# Fitting an antibody to an acidic, helical surface

How does a protein grip a surface where carboxylates, which are costly to pull out of water, lie among nonpolar side chains? That is the problem posed by this mostly helical site on a putative bacterial pterin-4-alpha-carbinolamine dehydratase. Our binder is an antibody Fv. None of these designs has been made or tested; structures and binding effects alike are predictions.

Target: MAKLTDEELEVFLTNTEGWASQGDAIVKDFPFPGFRAAIAFVNRVADRAEEARHHPDIEIRYNHVRISLSTHDAGGVTEKDVAGAAGIDEAADSEAGAAGPDGG

Starting antibody: VH: QVQLVQSGAEVKKPGSSVKVSCKASGGTLSNLRFHWVRQAPGQGLEWMGGIIPESGTTDYNQRFKGRVTITADESTSTAYMELSSLRSEDTAVYYCAREEYAGWGFYYIKYWGQGTLVTVSS VL: DIVMTQTPLSLSVTPGQPASISCRSSQSFPSRKSYGNRHWYLQKPGQSPQLLIYFAALRASGVPDRFSGSGSGTDFTLKISRVEAEDVGVYYCMQNVDSPYTFGQGTKLEIK

Predicted structure:
Amino acid sequence: MAKLTDEELEVFLTNTEGWASQGDAIVKDFPFPGFRAAIAFVNRVADRAEEARHHPDIEIRYNHVRISLSTHDAGGVTEKDVAGAAGIDEAADSEAGAAGPDGG
Amino acid sequence: QVQLVQSGAEVKKPGSSVKVSCKASGGTLSNLRFHWVRQAPGQGLEWMGGIIPESGTTDYNQRFKGRVTITADESTSTAYMELSSLRSEDTAVYYCAREEYAGWGFYYIKYWGQGTLVTVSS
Amino acid sequence: DIVMTQTPLSLSVTPGQPASISCRSSQSFPSRKSYGNRHWYLQKPGQSPQLLIYFAALRASGVPDRFSGSGSGTDFTLKISRVEAEDVGVYYCMQNVDSPYTFGQGTKLEIK
């Protein structure tokens, strides 16, 4: 699995909301209304990461969660991390309203 | 690398059926979807539907509902598309294609067969 | 059904000049679906379609870096920085957000 070129990575980052390059990884900070919402998000990310067999670094500071994604074997960001960013963003959208309005 | 090899060209009469096969080789996964895409002469690409061989789960473009049946044989890594009640406007090249998985629920069509010309004429 | 509308439908380019093809979807997508579910294919004369760009911006294996993709919301773009003779063919954008999956009408690129 090949690393993104610097140009590919830059284009991807400009097409996202809040993901940024940091070293060999991409990172994003996610705020929540409270600690329980942050933990529920982390658990949803964990479920998806286990299915994908691809795990981010996760830092929790009360109601803020920092996600860092890279592909260790490749020494950088790959298509798997791009998909991971999309999946984690989706998990965050699900958490935005707690039990929030579904489908509607 | 995955390779997709389709069955040969067919000439059919209106009202009949055609069944096109698509065999995958080289790193095939039974939980990835085969897709069928057709292209009438001088026209664009039209997604017909797809199947996940492992589960048998199908998804059809509704405009072909009732006329298309997509099946798969997991043991031979082969997908099939059968189109019934053929009309002259069904004359097209029929492509099979196979998705790849990037993780996290995201897929993209990566591999394409060589295409199978089906000609419907009286 | 999500309709994908390409412009232009035909493009004639002098070798070495840039080219740009736009694709607009009939529905707006969240940004994650903009880069995770939008793709470009090239069909060279007499050939099957081949993957060119996936996830809006990632080049498939073997695709030269003169090809780039970008976009957000309803609009995304394929650019070729310097058109070469081998780039002749029909370019299709594609979405796999919702079934049925749909392609744009195609943009035929020719050399002038």
């Amino acid at each position: 699995m090949a690393k993104l070129t610097d140009e590919e990575l830059e284009v991807f980052l400009t097409n996202t909301e809040g993901w940024a390059s940091q070293g060999d990884a991409i990172v994003k900070d996610f705020p929540f209304p409270g600690f329980r919402a942050a933990i529920a998000f982390v658990n949803r990310v964990a479920d998806r990461a286990e299915e994908a067999r691809h795990h981010p670094d996760i830092e929790i500071r009360y109601n803020h969660v920092r996600i860092s994604l890279s592909t260790h074997d490749a020494g950088g960001v790959t298509e798997k991390d791009v998909a991971g960013a999309a999946g984690i963003d989706e998990a965050a959208d699900s958490e935005a309203g707690a039990a929030g309005p579904d489908g509607g | 690398q995955v390779q997709l090899v389709q069955s040969g060209a067919e000439v059919k009469k209106p009202g009949s059926s055609v069944k096109v096969s698509c065999k995958a080789s080289g790193g095939t996964l039974s939980n990835l979807r085969f897709h069928w895409v057709r292209q009438a002469p001088g026209q664009g690409l039209e997604w017909m539907g797809g199947i996940i061989p492992e589960s048998g789960t199908t998804d059809y473009n509704q405009r072909f509902k009732g006329r298309v049946t997509i099946t798969a044989d997991e043991s031979t890594s082969t997908a099939y598309m059968e189109l019934s009640s053929l009309r002259s406007e069904d004359t097209a090249v029929y492509y099979c294609a196979r998705e790849e998985y990037a993780g996290w629920g995201f897929y993209y069509i990566k591999y394409w067969g060589q295409g199978t010309l089906v000609t419907v004429s009286s | 059904d999500i309709v994908m509308t390409q412009t232009p439908l035909s493009l004639s380019v002098t070798p070495g000049q840039p080219a740009s093809i736009s694709c607009r979807s009939s529905q707006s997508f969240p940004s994650r679906k903009s880069y995770g579910n939008r793709h470009w294919y090239l069909q060279k004369p007499g050939q099957s379609p081949q993957l060119l760009i996936y996830f809006a911006a990632l080049r498939a294996s073997g695709v030269p870096d003169r090809f780039s993709g970008s976009g957000s919301g309803t609009d995304f773009t394929l650019k070729i920085s310097r058109v070469e003779a081998e780039d002749v063919g029909v370019y299709y954008c594609m979405q796999n957000v919702d079934s049925p999956y749909t392609f744009g009408q195609g943009t035929k690129l020719e050399i002038k």

Numbering runs sequentially along each chain. Antibody residues are marked heavy-chain or light-chain, and all others belong to the target. Each step mutates the baseline, meaning the best design so far.

## 1. Light-chain Y35→R

This CDR-L1 tyrosine touches target F12, T16, V82 and A86, and hydrogen-bonds to D89 and the A86 backbone. Is arginine an upgrade?

No, it is a predicted downgrade. Arginine engages only N15, so abandoning the nonpolar patch probably explains the loss.

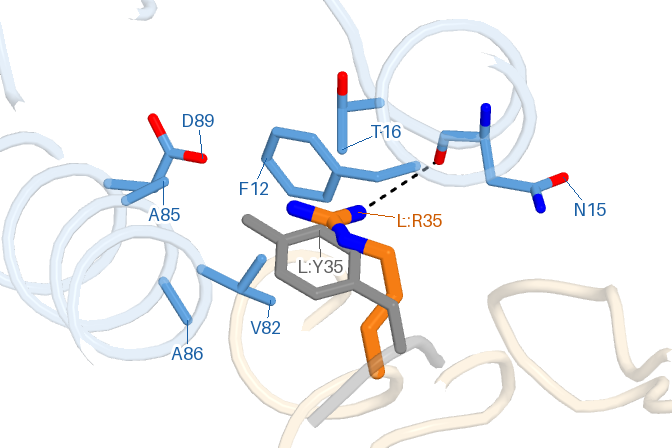
Light-chain Y35→R near F12, N15 and A86, with the old side chain gray, the new one orange and target residues blue. Each close-up shows one of several predicted models, with close polar atoms joined by dashes; only those that persist from model to model count as bonds in the text.

## 2. Light-chain Y35→M

Would methionine, replacing that same ring against F12 and A86, bind any differently?

Essentially no differently, by prediction. It keeps F12 and T16 without the hydrogen bonds, suggesting that nonpolar contact is enough. Tyrosine stays.

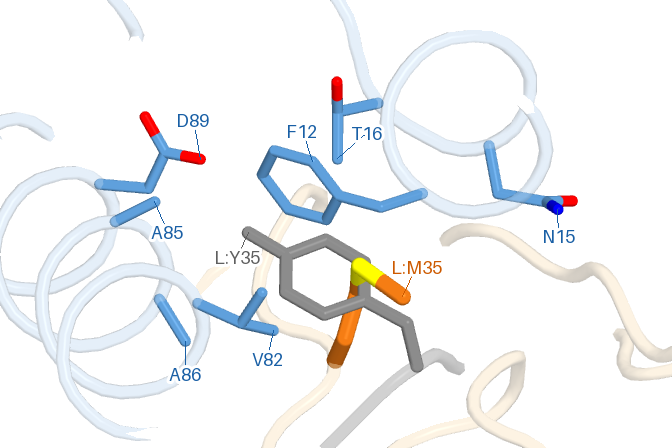
Light-chain Y35→M near target F12, T16 and A86.

## 3. Heavy-chain F106→Y

This CDR-H3 phenylalanine rests on target A83 and A86. What is adding a hydroxyl likely to do to binding?

Enhance it, the prediction says, so tyrosine joins the baseline. The ring touches the same alanines, while heavy-chain Y108 gains packing against E79. The hydroxyl may suit the polar surroundings, though the contacts leave the reason unclear.

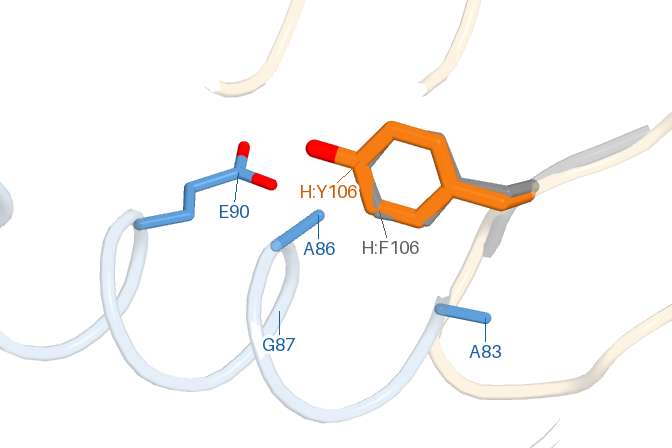
Heavy-chain F106→Y near target A83, A86 and E90.

## 4. Heavy-chain E100→Q and light-chain Y101→V

Neither original residue touches the target consistently. Can we say that the double mutant outperforms the baseline?

In the computation it does, and both mutations carry forward. Glutamine grazes E79, while valine makes no steady contact. Removing negative charge near E79 plausibly helps, but we cannot credit either mutation alone.

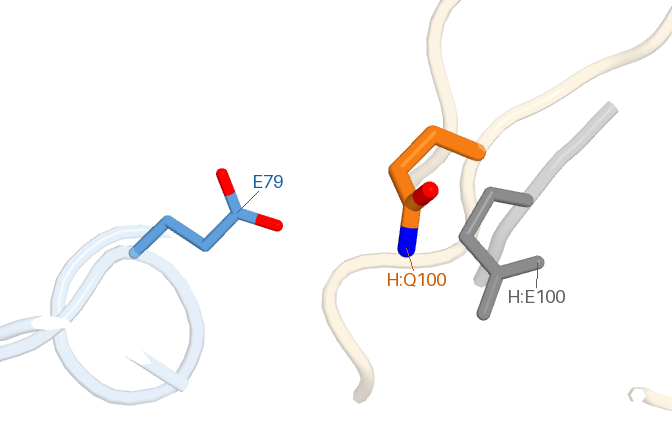
Heavy-chain E100→Q near target E79.

## 5. Light-chain A56→L

This CDR-L2 alanine has no lasting target contact. Should we expect leucine to leave binding intact, or change it?

Expect a change for the better, and leucine is kept. It reaches N15, and heavy-chain Y101 gains a hydrogen bond to E51. The longer side chain probably extends the interface.

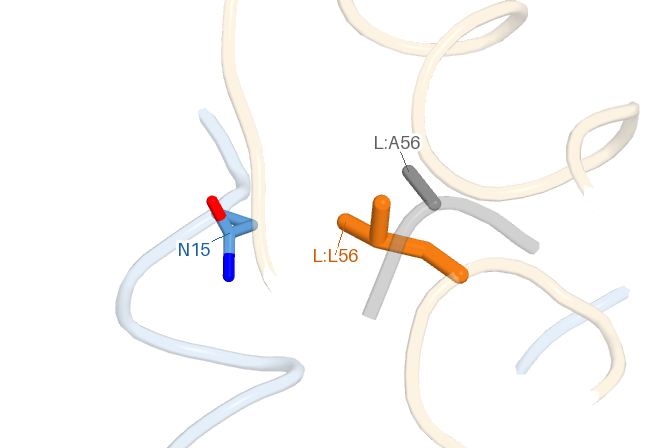
Light-chain A56→L near target N15.

## 6. Heavy-chain G105→I

This CDR-H3 glycine only brushes target E51. Is isoleucine an upgrade?

No, it is a modelled downgrade. Isoleucine meets A86, G87 and E90, but heavy-chain Y101 and heavy-chain Y108 lose their hydrogen bonds to E51 and E79. Glycine may permit a loop shape that a branched residue disturbs.

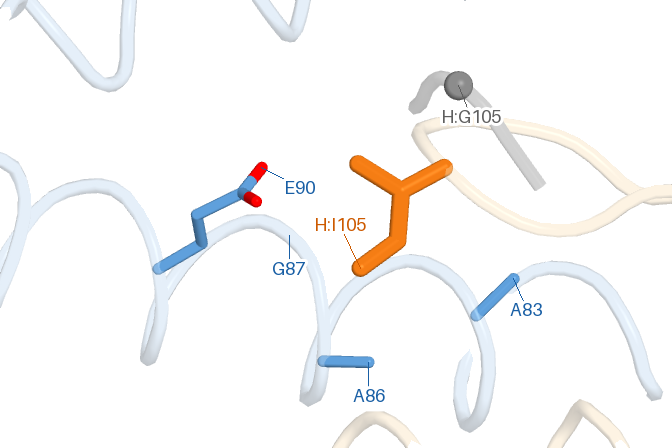
Heavy-chain G105→I near target A86, G87 and E90.

## 7. Light-chain Y35→V

The tyrosine now lies against target F12, T16 and A86, bonding to the A86 backbone. Would valine bind any differently?

No, predicted binding is about the same, and the baseline stands. Valine touches F12 and N15. As with methionine, nonpolar contact with F12 seems sufficient.

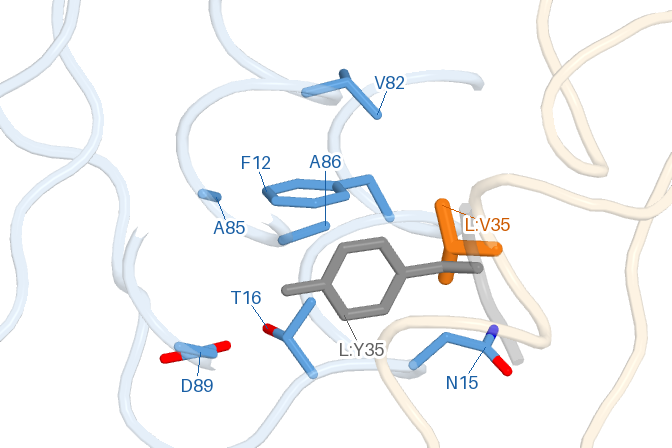
Light-chain Y35→V near target F12, N15 and A86.

## 8. Light-chain Y54→A

This framework tyrosine leans on target E79 and hydrogen-bonds to it. What is alanine likely to do?

It is predicted to diminish binding greatly. Alanine falls short of the target, probably depriving a partly covered carboxylate of a needed partner.

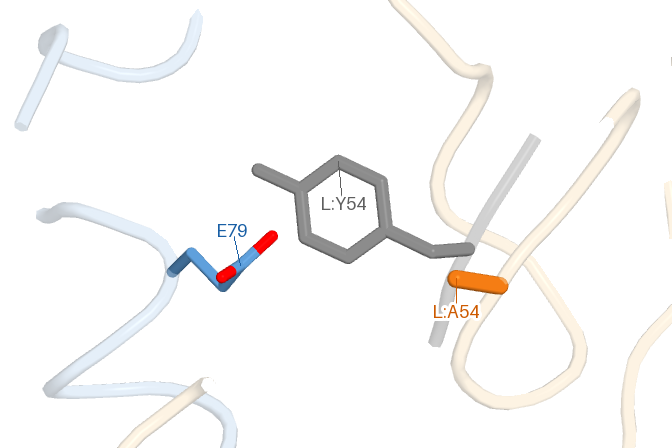
Light-chain Y54→A near target E79.

## 9. Heavy-chain A102→E and Y106→V

In CDR-H3, the alanine touches target E79, while the tyrosine covers A83 and A86 and here bonds to E90. Does this double mutant outperform the baseline?

No, it is computed to underperform by a wide margin. Glutamate puts negative charge beside E79, and valine keeps only A83. Repulsion and lost packing could both contribute.

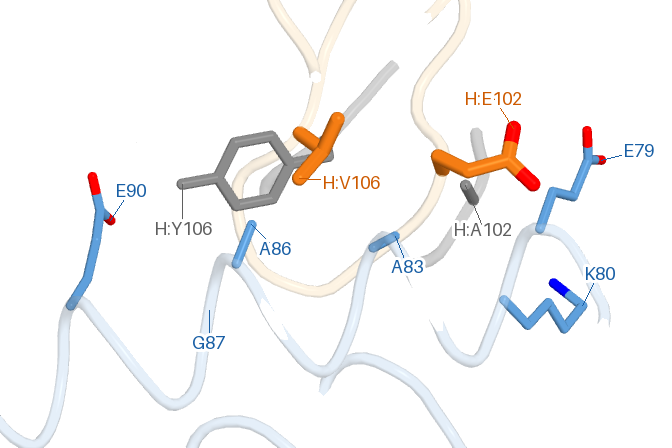
Heavy-chain A102→E and Y106→V near target E79, A83, A86 and E90.

## 10. Light-chain Y35→K

Consider again the ring against target F12, T16 and A86. Should we expect lysine to preserve binding, or change it?

Expect a large change for the worse. Lysine forms a salt bridge with D89 but, like arginine, leaves F12. The charge pair apparently cannot repay the lost nonpolar contact.

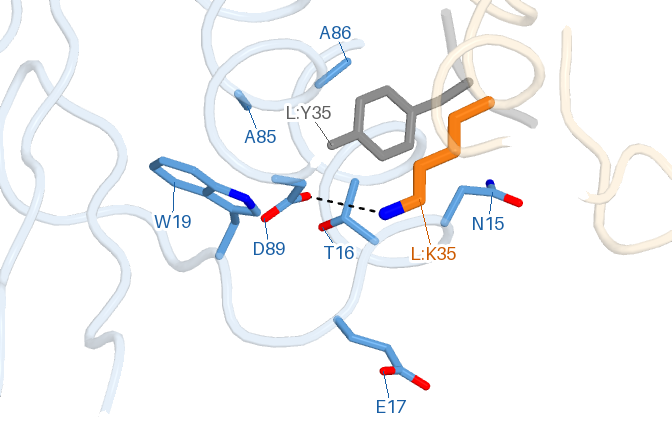
Light-chain Y35→K near target T16, A86 and D89.

## 11. Light-chain S34→V

This CDR-L1 serine has no regular partner on the target. Is valine an upgrade?

Yes, a predicted upgrade, and it enters the baseline. Valine only skims N15, but light-chain S31 gains a hydrogen bond to the N15 backbone. The benefit may come indirectly, through loop positioning.

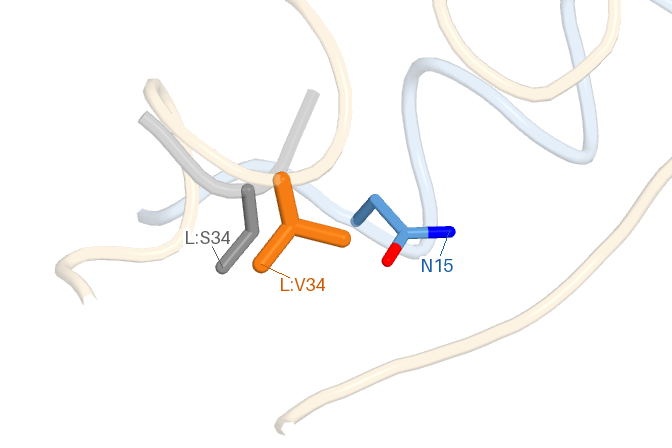
Light-chain S34→V near target N15.

## 12. Light-chain R32→S and V97→L

The CDR-L1 arginine touches target A86 and E90 and forms a salt bridge with D93; the CDR-L3 valine makes no stable contact. Would the double mutant bind any differently?

Yes, more weakly in the model. Serine touches only D89, and leucine stays off the target. Losing arginine's reach is a plausible cause, though the two mutations are not separated.

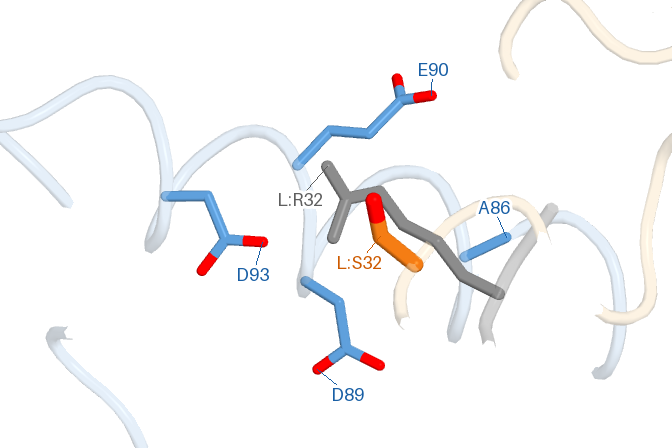
Light-chain R32→S near target D89, E90 and D93.

## 13. Heavy-chain W104→L

This CDR-H3 tryptophan nestles among target R48, A49, A52, P56, A83, G84, G87 and I88. What is leucine likely to do?

Predicted binding falls sharply. Leucine touches R48, E51 and A52 but loses the helix carrying A83. It seems too small to span the groove.

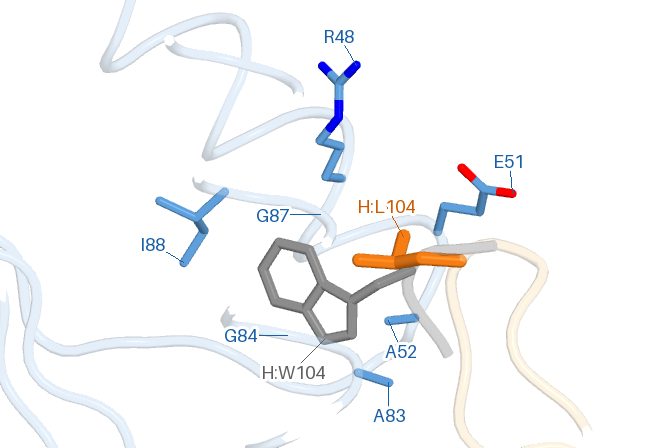
Heavy-chain W104→L near target R48, A52, G84 and I88.

## 14. Heavy-chain Y108→N

This CDR-H3 tyrosine presses against target E79 and hydrogen-bonds to it. Does the asparagine variant outperform the baseline?

No, its modelled binding is far weaker. Asparagine loses the target, and several neighbors shed contacts too. Its amide could donate a hydrogen bond, but presumably cannot reach.

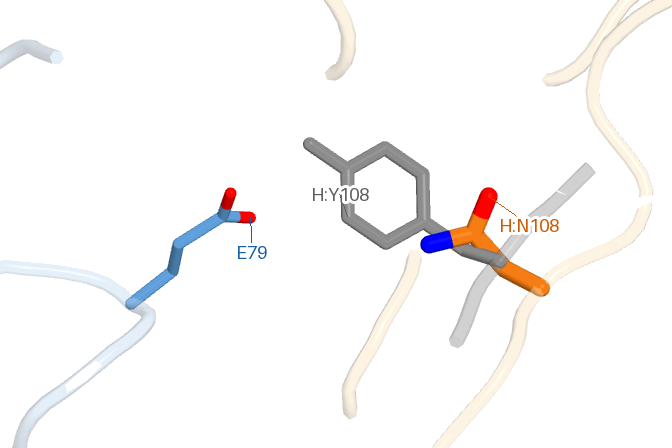
Heavy-chain Y108→N near target E79.

## 15. Heavy-chain W104→K

Return to the tryptophan between target A52 and G84. Should we expect lysine to leave binding intact, or change it?

Expect much weaker binding. No reliable bound arrangement emerges, so we cannot read new contacts. A flexible, charged chain is probably a poor fit for this largely nonpolar groove.

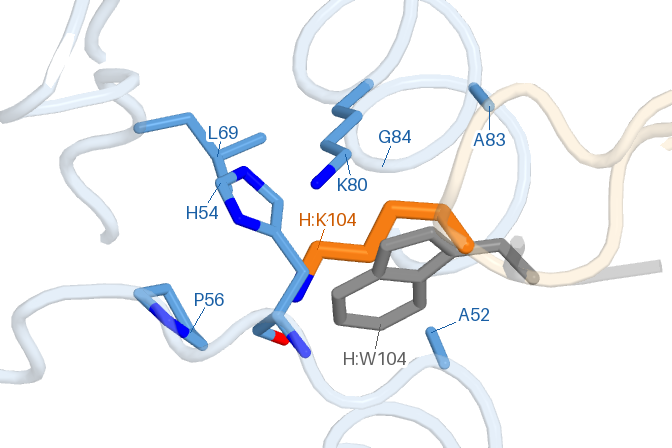
Heavy-chain W104→K, laid onto the earlier design's pose, near target A52, P56 and G84.

## 16. Heavy-chain G103→R and light-chain L58→F

The CDR-H3 glycine grazes target A52 and A83, and the CDR-L2 leucine touches L4, E8 and E79. Is this pair of mutations an upgrade?

No, it is a large predicted downgrade, and the antibody's placement becomes uncertain. Either larger side chain might crowd the interface, but we cannot tell which is responsible.

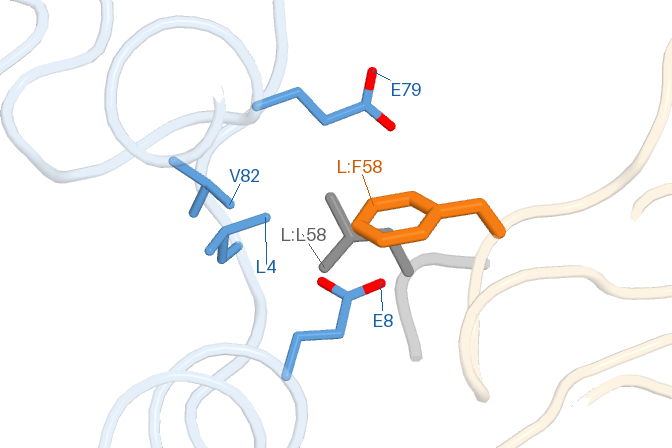
Light-chain L58→F near target L4, E8, E79 and V82.

## 17. Heavy-chain Y108→F

This mutation keeps the ring that lies against target E79 and removes its hydrogen-bonding hydroxyl. Would the antibody bind any differently?

Yes, it is predicted to bind more weakly. Phenylalanine still touches E79, without the bond. The loss is smaller than with asparagine, suggesting that ring and hydroxyl each contribute.

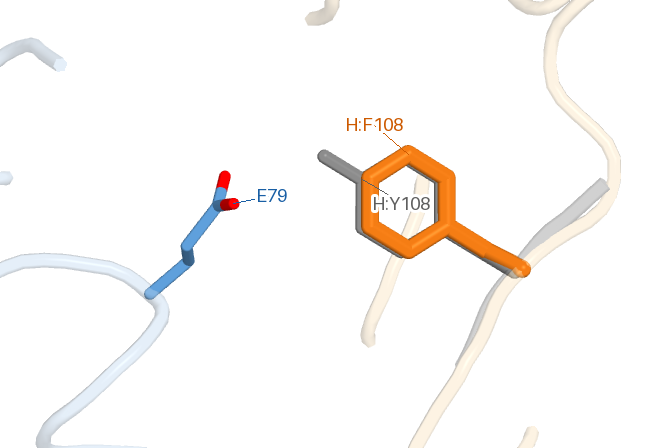
Heavy-chain Y108→F near target E79.

## 18. Light-chain R32→Y

This arginine lies along target A86 and E90 and pairs with D93. What is tyrosine likely to do to binding?

Likely nothing, by prediction, so arginine stays. Tyrosine covers A86, D89, E90 and D93 and hydrogen-bonds to D93, which may compensate for the missing salt bridge.

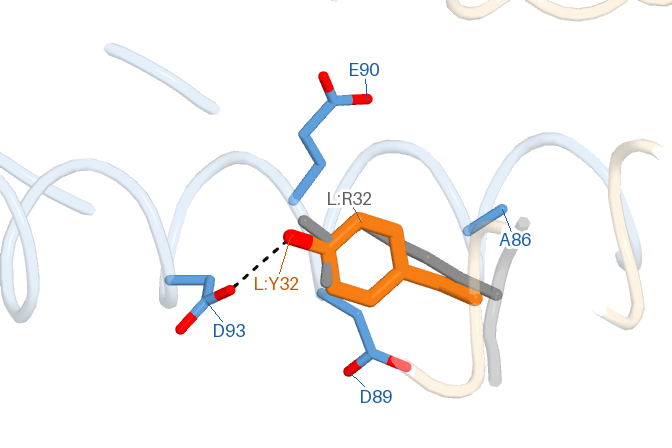
Light-chain R32→Y near target A86, D89, E90 and D93.

## What does this target want?

The best design is the baseline from step 11, predicted to bind far better than the start. It carries heavy-chain E100→Q and F106→Y, with light-chain S34→V, A56→L and Y101→V.

Final antibody: VH: QVQLVQSGAEVKKPGSSVKVSCKASGGTLSNLRFHWVRQAPGQGLEWMGGIIPESGTTDYNQRFKGRVTITADESTSTAYMELSSLRSEDTAVYYCAREQYAGWGYYYIKYWGQGTLVTVSS VL: DIVMTQTPLSLSVTPGQPASISCRSSQSFPSRKVYGNRHWYLQKPGQSPQLLIYFLALRASGVPDRFSGSGSGTDFTLKISRVEAEDVGVYYCMQNVDSPVTFGQGTKLEIK

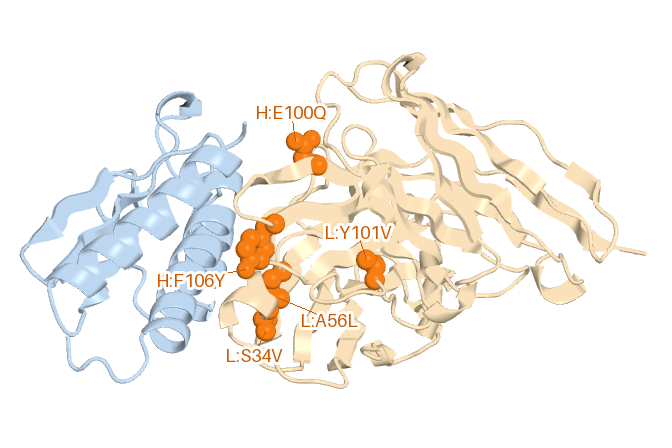
The final complex, with the target pale blue, the antibody pale orange and side chains that differ from the start as orange spheres.

The predictions favor tryptophan at heavy-chain 104, where small target residues leave room for a broad ring. Around target E79, they favor tyrosines at heavy-chain 108 and light-chain 54, each supplying packing and a hydrogen bond. Heavy-chain 106 does best as tyrosine over A83 and A86.

Light-chain 35 accepts tyrosine, methionine or valine, all of which touch F12. Light-chain 32 accepts arginine or tyrosine, both long enough to reach D93. Near N15, the predictions prefer leucine at light-chain 56 and valine at light-chain 34.

They disfavor shrinking the rings in the groove and around E79, replacing heavy-chain G105 with a bulky branched residue, and putting positive charge at light-chain 35 or heavy-chain 104. Paired mutations also caution, less certainly, against negative charge beside E79 and extra bulk at heavy-chain 103 or light-chain 58. Acidic as this surface is, the predictions favor covering its nonpolar patches and offering its carboxylates well-placed hydrogen bonds.